# A minibinder against a DUF4428 domain-containing protein

Target: MRKVYCDYCGRQAEYVDSKVIYGKSYGMMYLCRNCMAYVGVHKGTDKPLGRLANAELRCWKKRAHAVFDPLWQRGRFRGHRNAAYGWLAQKMGLPVEQTHIGMFDVAQCRKAIHIIENETRGGSSHG

Starting binder, 65 residues: DEIRRFKRRIRRLARQGFTKDELMEEAYRFISYLARANGYDDDEYDEFIFDDLFDLFEFIQDELR

The binder presents its second and third helices, and the loop between them, to a site rich in basic and aromatic residues. Its acidic side chains meet target Lys24, Lys61, Lys62 and Arg81, while its hydrophobic ones rest against Tyr22, Tyr26, Met29 and Trp72. All structures and effects on binding described here are computed, not measured.

## Step 1: Glu47Asp/Leu53Ile/Asp55Ser

All three swaps lie in the binder's third helix. Glu47 forms a salt bridge with target Lys61 and hydrogen bonds with His65 and the Gly102 backbone. Leu53 touches target Tyr26, and Asp55 pairs with Lys62.

There is reason to expect weaker binding, and no reliable pose emerges. Aspartate may be too short to reach Glu47's partners, although the charge lost at position 55 could also matter.

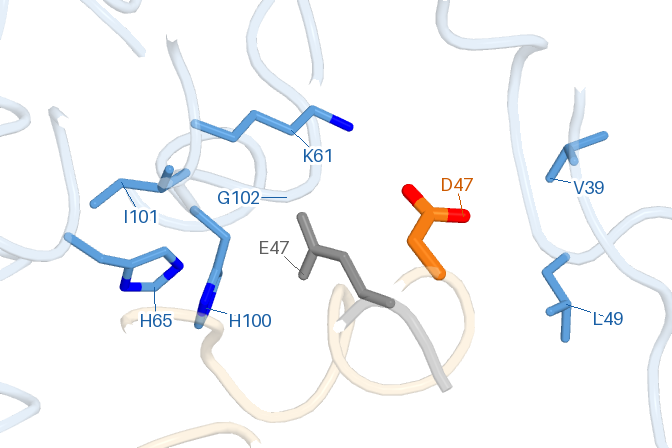
Glu47Asp near target Lys61, His65 and Gly102, with the old side chain gray, the new one orange and target residues blue. Throughout, dashed lines are the polar contacts of just the one model drawn; the text follows the consensus of the predictions, so the two can differ.

## Step 2: Glu47Asp/Phe50Leu/Asp52Leu

Glu47 is shortened again. In the same helix, Phe50 rests on target Met29 and Gly40, and Asp52 grazes Lys62.

Carrying these swaps, the binder is predicted to interact more weakly than the starting design, with no dependable placement. The shorter acid and the missing ring are both plausible causes.

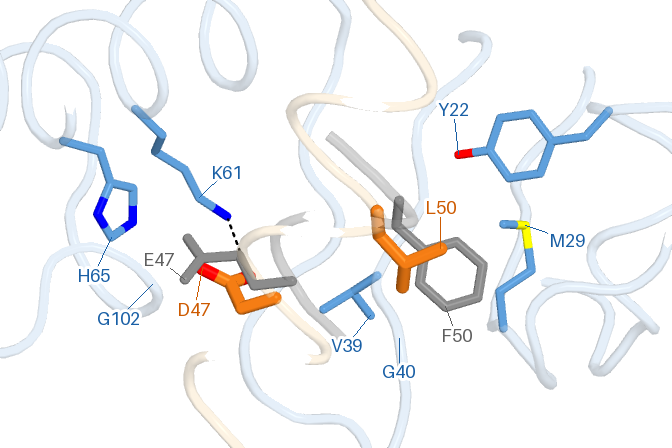
Phe50Leu and Glu47Asp with target Met29, Gly40, Lys61 and His65.

## Step 3: Ser32Ala/Glu47Asp/Phe57Glu

Glu47Asp now accompanies swaps at Ser32, which has no steady target contact, and Phe57, which lies against target Tyr22 and Tyr26.

The modelled complex forms less readily, and its geometry is uncertain. Beyond any cost at position 47, a carboxylate probably makes a poor substitute for a ring beside two tyrosines.

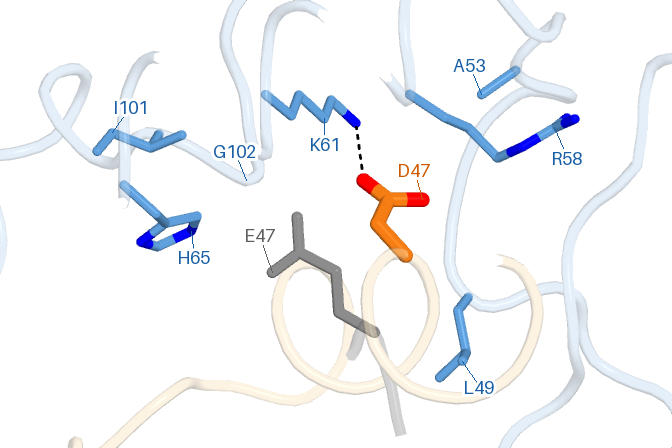
Glu47Asp with target Lys61, His65 and Gly102.

## Step 4: Tyr40Met/Asp43Ser/Glu58Trp

The binder's loop residue Tyr40 hydrogen-bonds to target Asp69 and leans on Trp72. Asp43 hydrogen-bonds to target His42 and touches Leu49, while Glu58 has no steady partner.

Bearing these swaps, the binder is expected to bind with about the same strength, and they are not kept. Met40 only brushes target Trp72, Ser43 His42, and Trp58 Met36 and Tyr38. Binder Phe57 gains contact with target Ile21, which may offset the losses.

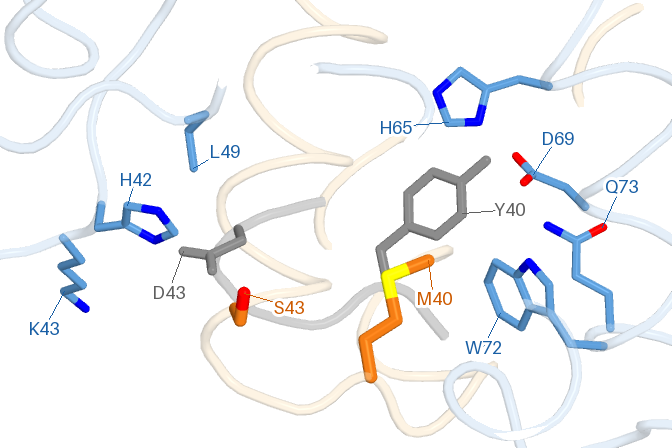
Tyr40Met and Asp43Ser with target His42, Leu49, Asp69 and Trp72.

## Step 5: Asp43Leu

Asp43, near the start of the third helix, is changed alone at its contact with target His42 and Leu49.

The computed verdict is destabilizing for binding, and the pose is unresolved. Since serine was tolerated in step 4, the position may need a small polar group more than a charge.

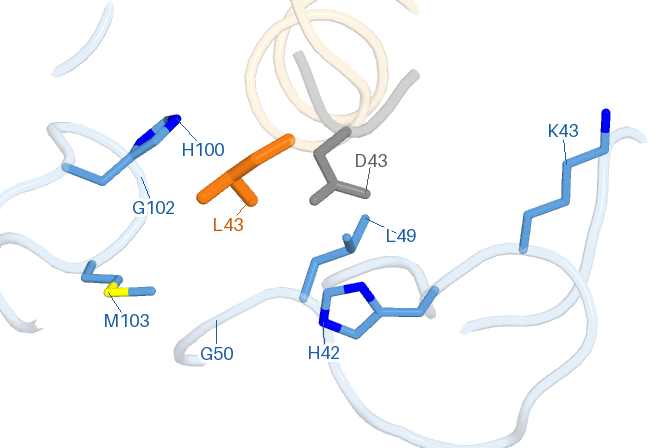
Asp43Leu with target His42, Lys43 and Leu49.

## Step 6: Asp41Ile/Glu47Asp/Asp51Gly

Asp41, in the binder's loop, pairs with target Arg81. Glu47 and Asp51 both pair with target Lys61.

These swaps are predicted to be detrimental to binding, leaving no trustworthy pose. Two salt-bridging groups disappear, and glycine may loosen the helix. Glu47Asp has appeared in four losing variants, but never alone, so its share is unknown.

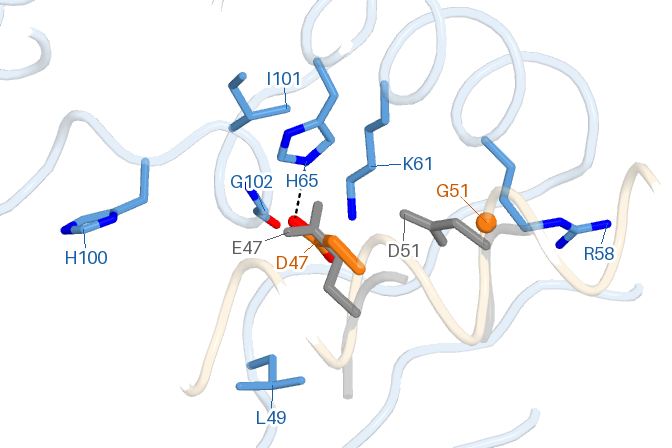
Glu47Asp and Asp51Gly with target Arg58, Lys61 and His65.

## Step 7: Asp46Val/Phe50Arg/Leu53Met

Along the third helix, Asp46 skims target Val41, His42, Lys43 and Leu49. Phe50 covers target Met29 and Gly40, and Leu53 meets Tyr26.

Weaker binding is to be expected, and the binder finds no convincing position. A long, positive arginine may fit poorly in this already basic site, though the other swaps could contribute.

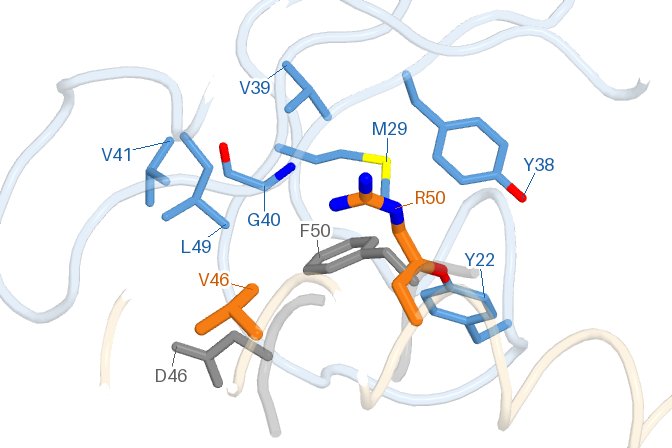
Phe50Arg and Asp46Val with target Met29, Gly40, Val41 and Leu49.

## Step 8: Phe50Glu

This swap alone replaces the ring lying on target Met29 and Gly40 with a flexible acid.

Carrying it, the binder forms a weaker predicted interaction, without a reliable pose. Glutamate presumably gives up the ring's packing without placing its carboxylate where it can compensate.

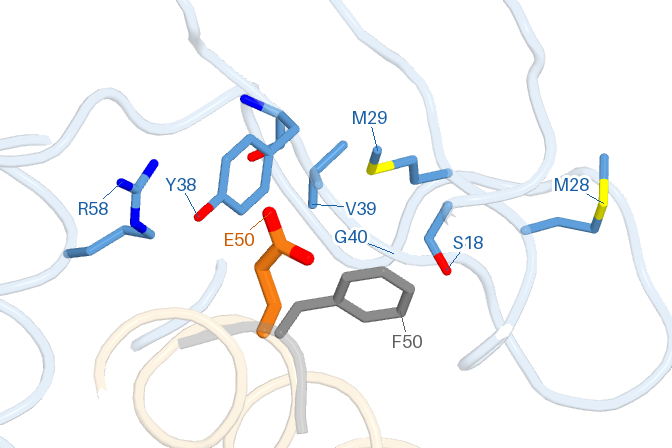
Phe50Glu laid onto the earlier design's pose, with target Met29, Tyr38 and Gly40.

## Step 9: Asn38Lys/Asp46Lys/Phe50Asp

Asn38, in the second helix, touches target Gln73. Asp46 only skims the target around His42, and Phe50 sits on Met29 and Gly40.

Upon these swaps, the complex is predicted to form far more readily, and this becomes the best design so far. Lys38 makes a backbone hydrogen bond with target Gln73, Lys46 lies against Leu49, and Asp50 makes a backbone hydrogen bond with Tyr38. Elsewhere, binder Glu44 hydrogen-bonds to target Tyr85, Phe54 gains a backbone hydrogen bond with Tyr22, and Phe57 reaches Ile21.

Compact aspartate may let the helix settle in a way that glutamate does not, but no swap can be credited individually.

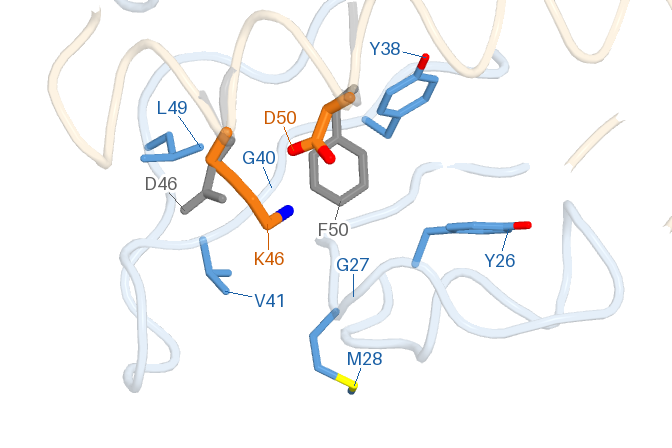
Phe50Asp and Asp46Lys with target Tyr38, Gly40 and Leu49.

## Step 10: Met24Tyr/Asp51Tyr/Phe54Val

Binder Met24 touches target Tyr22, while Asp51 pairs with Lys61 and lies against Arg58. Phe54 nestles among target Ile21, Tyr22, Met36, Tyr38 and Arg58.

Bearing these swaps, the binder is predicted to bind far less strongly than the best design so far, and cannot be placed with confidence. The likely costs are a lost salt bridge, a gap left by valine and crowding from the new tyrosines.

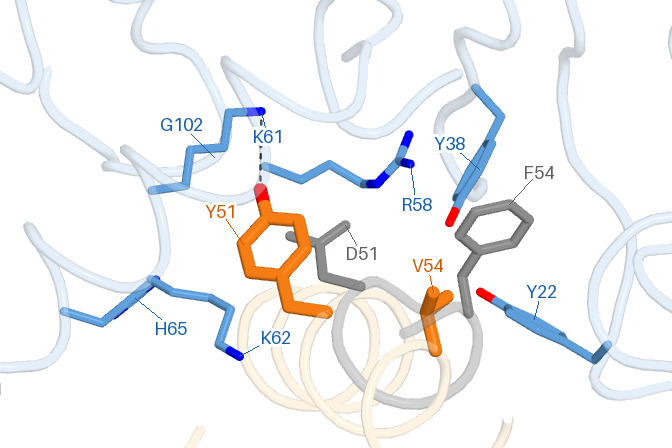
Asp51Tyr and Phe54Val with target Tyr22, Tyr38, Arg58 and Lys61.

## Step 11: Glu25Asp

Glu25, in the second helix, forms a salt bridge with target Lys24.

The computed verdict is roughly neutral for binding, and the swap is set aside. Asp25 retains the bridge, packs against Lys24 and hydrogen-bonds to target Tyr26, which binder Met24 now also touches. Either acid appears able to serve here.

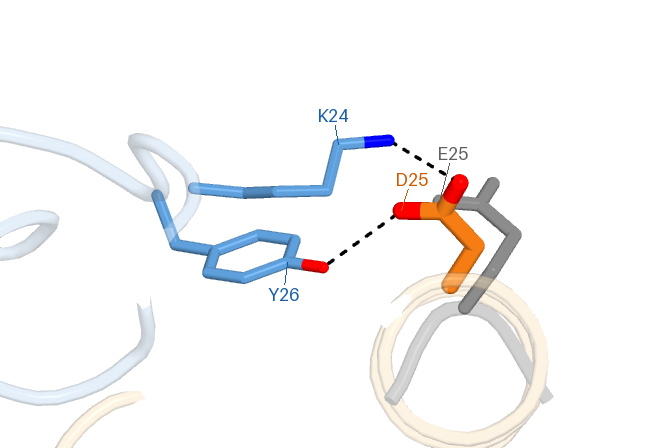
Glu25Asp with target Lys24 and Tyr26.

## Step 12: Asp52Asn

In the best design so far, Asp52 forms a salt bridge with target Lys62. The swap keeps its shape but removes its charge.

The change is predicted to benefit binding and is carried forward. Asn52 hardly touches target Lys62, and binder Phe54 loses contact with Arg58. However, Lys46 and Asp50 gain hydrogen bonds to the backbones of target Tyr26 and Gly40, respectively, and Met24 reaches Tyr26. Removing a charge from this crowded acidic helix may ease repulsion and improve its seating.

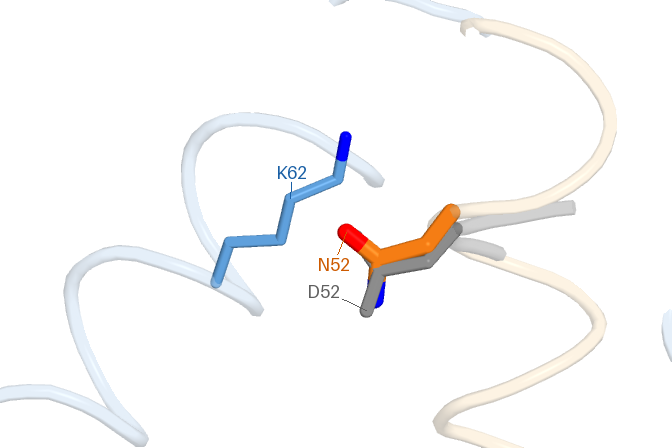
Asp52Asn with target Lys62.

## Step 13: Lys20Trp

Lys20, early in the second helix, hydrogen-bonds to the backbone of target Tyr22.

There is reason to expect that the swap weakens binding. Trp20 makes only glancing contact with Tyr22, suggesting that the rigid ring cannot reproduce the bond made by a long, flexible lysine.

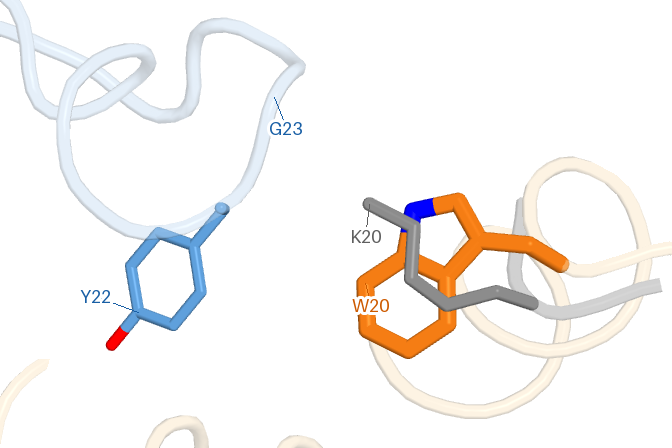
Lys20Trp with target Tyr22 and Gly23.

## Step 14: Lys46Trp

Lys46 lies against target Leu49 and hydrogen-bonds to the Tyr26 backbone.

With this swap, the predicted interaction is weaker than that of the best design so far. Trp46 packs against target Tyr26, and binder Glu47 and Asp51 gain packing with His65 and Lys61. Yet both Lys46 contacts vanish, Lys20 loses its hydrogen bond, and Met24 leaves target Tyr22 and Tyr26. The bulky ring probably displaces the second helix.

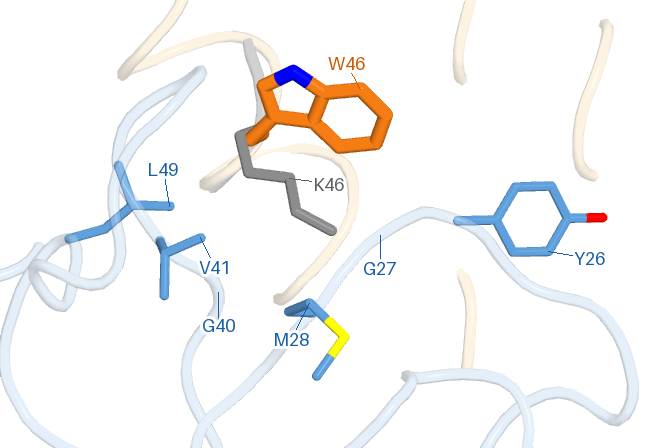
Lys46Trp with target Tyr26, Gly27 and Leu49.

## Step 15: Tyr28Thr/Asp51Ser/Leu53Phe

Binder Tyr28 rests on target Tyr26, and Leu53 on both Tyr22 and Tyr26. Asp51 bridges to target Lys61, touches Arg58 and makes a backbone hydrogen bond with Lys62.

The modelled complex forms far less readily. Thr28 hydrogen-bonds to target Tyr26 and Phe53 retains both tyrosines, but Ser51 scarcely reaches its three neighbours. Binder Glu47 loses its bonds to target Lys61 and Gly102, and Lys20 its bond to Tyr22. Losing both salt bridges to Lys61 is a plausible cause, although no swap is isolated.

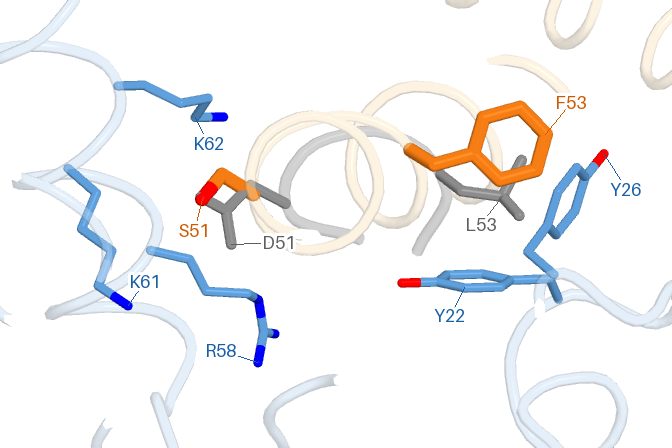
Asp51Ser and Leu53Phe with target Tyr22, Tyr26, Arg58, Lys61 and Lys62.

## Step 16: Glu25Asp/Ile31Leu/Tyr45Val

Glu25, the partner of target Lys24, is shortened again. Ile31 in the second helix and Tyr45 in the third have no steady target contacts.

Bearing these swaps, the binder is predicted to bind more strongly, and all three are kept. Asp25 holds target Lys24 and adds hydrogen bonds with Tyr26, while binder Asp42 gains a salt bridge with Lys43. Binder Glu44 and Lys46 lose their hydrogen bonds to target Tyr85 and Tyr26, and Phe54 leaves Tyr38.

Leu31 and Val45 still have no steady target partner. Because Glu25Asp alone was neutral on an earlier background, they may help by adjusting the binder's own packing, but the contacts do not settle this.

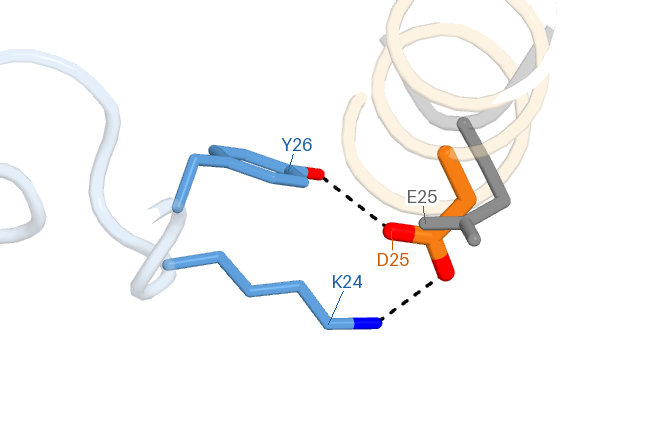
Glu25Asp with target Lys24 and Tyr26.

## Step 17: Phe54His

Binder Phe54 packs against target Ile21, Tyr22 and Met36, and makes a backbone hydrogen bond with Tyr22.

The computed verdict is about neutral for binding, so phenylalanine stays. His54 keeps both interactions with Tyr22 but loses Ile21 and Met36. A flat ring against Tyr22 may be enough here.

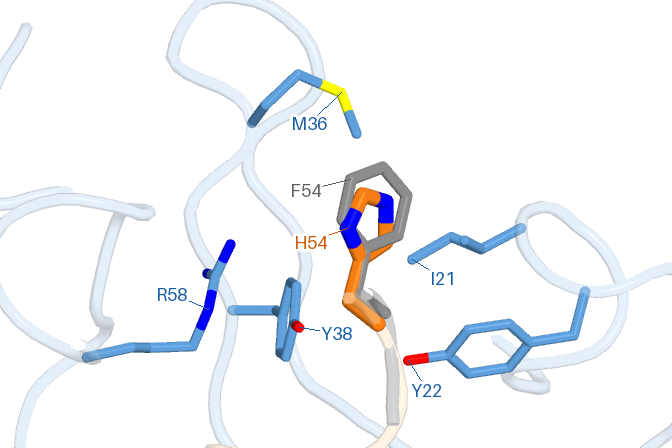
Phe54His with target Ile21, Tyr22 and Met36.

## What the target wants

The best design overall comes from step 16 and carries Glu25Asp/Ile31Leu/Asn38Lys/Tyr45Val/Asp46Lys/Phe50Asp/Asp52Asn. Its interface is confidently modelled, and its predicted binding is far better than that of the starting design.

Final binder: DEIRRFKRRIRRLARQGFTKDELMDEAYRFLSYLARAKGYDDDEVKEFIDDNLFDLFEFIQDELR

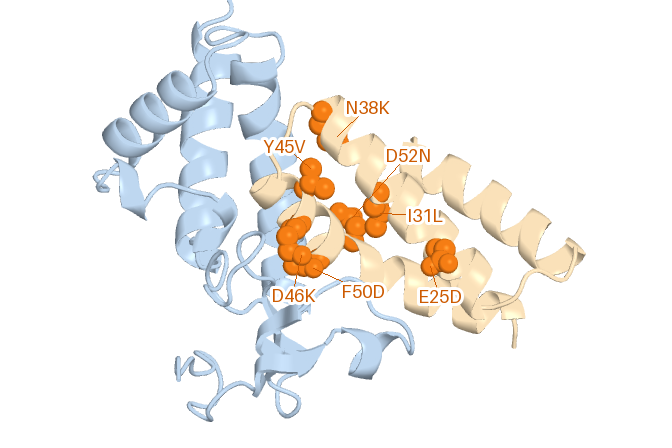
The whole final complex, with the target pale blue, the binder pale orange and side chains that differ from the start as orange spheres.

The predictions favor well-placed acids facing the target's basic residues. Binder Glu47 and Asp51 share target Lys61, and every variant altering either fared worse, always alongside other swaps. Binder Asp41 and Glu44 meet target Arg81, Asp42 meets Lys43, Asp55 meets Lys62, and either acid at position 25 meets Lys24. More charge is not always better, since neutral asparagine is preferred at position 52.

Around target Ile21, Tyr22 and Tyr26, the favored design packs Met24, Tyr28, Leu53, Phe57 and a ring at position 54, either phenylalanine or histidine. Near the target backbone, the predictions favor flexible lysines at binder positions 20 and 46, and compact aspartate at 50, adopted together with the lysines at 38 and 46. A small polar residue suits position 43, beside target His42. The clearest swaps to avoid, each predicted to weaken binding on its own, are tryptophan at 20 or 46, leucine at 43 and glutamate at 50.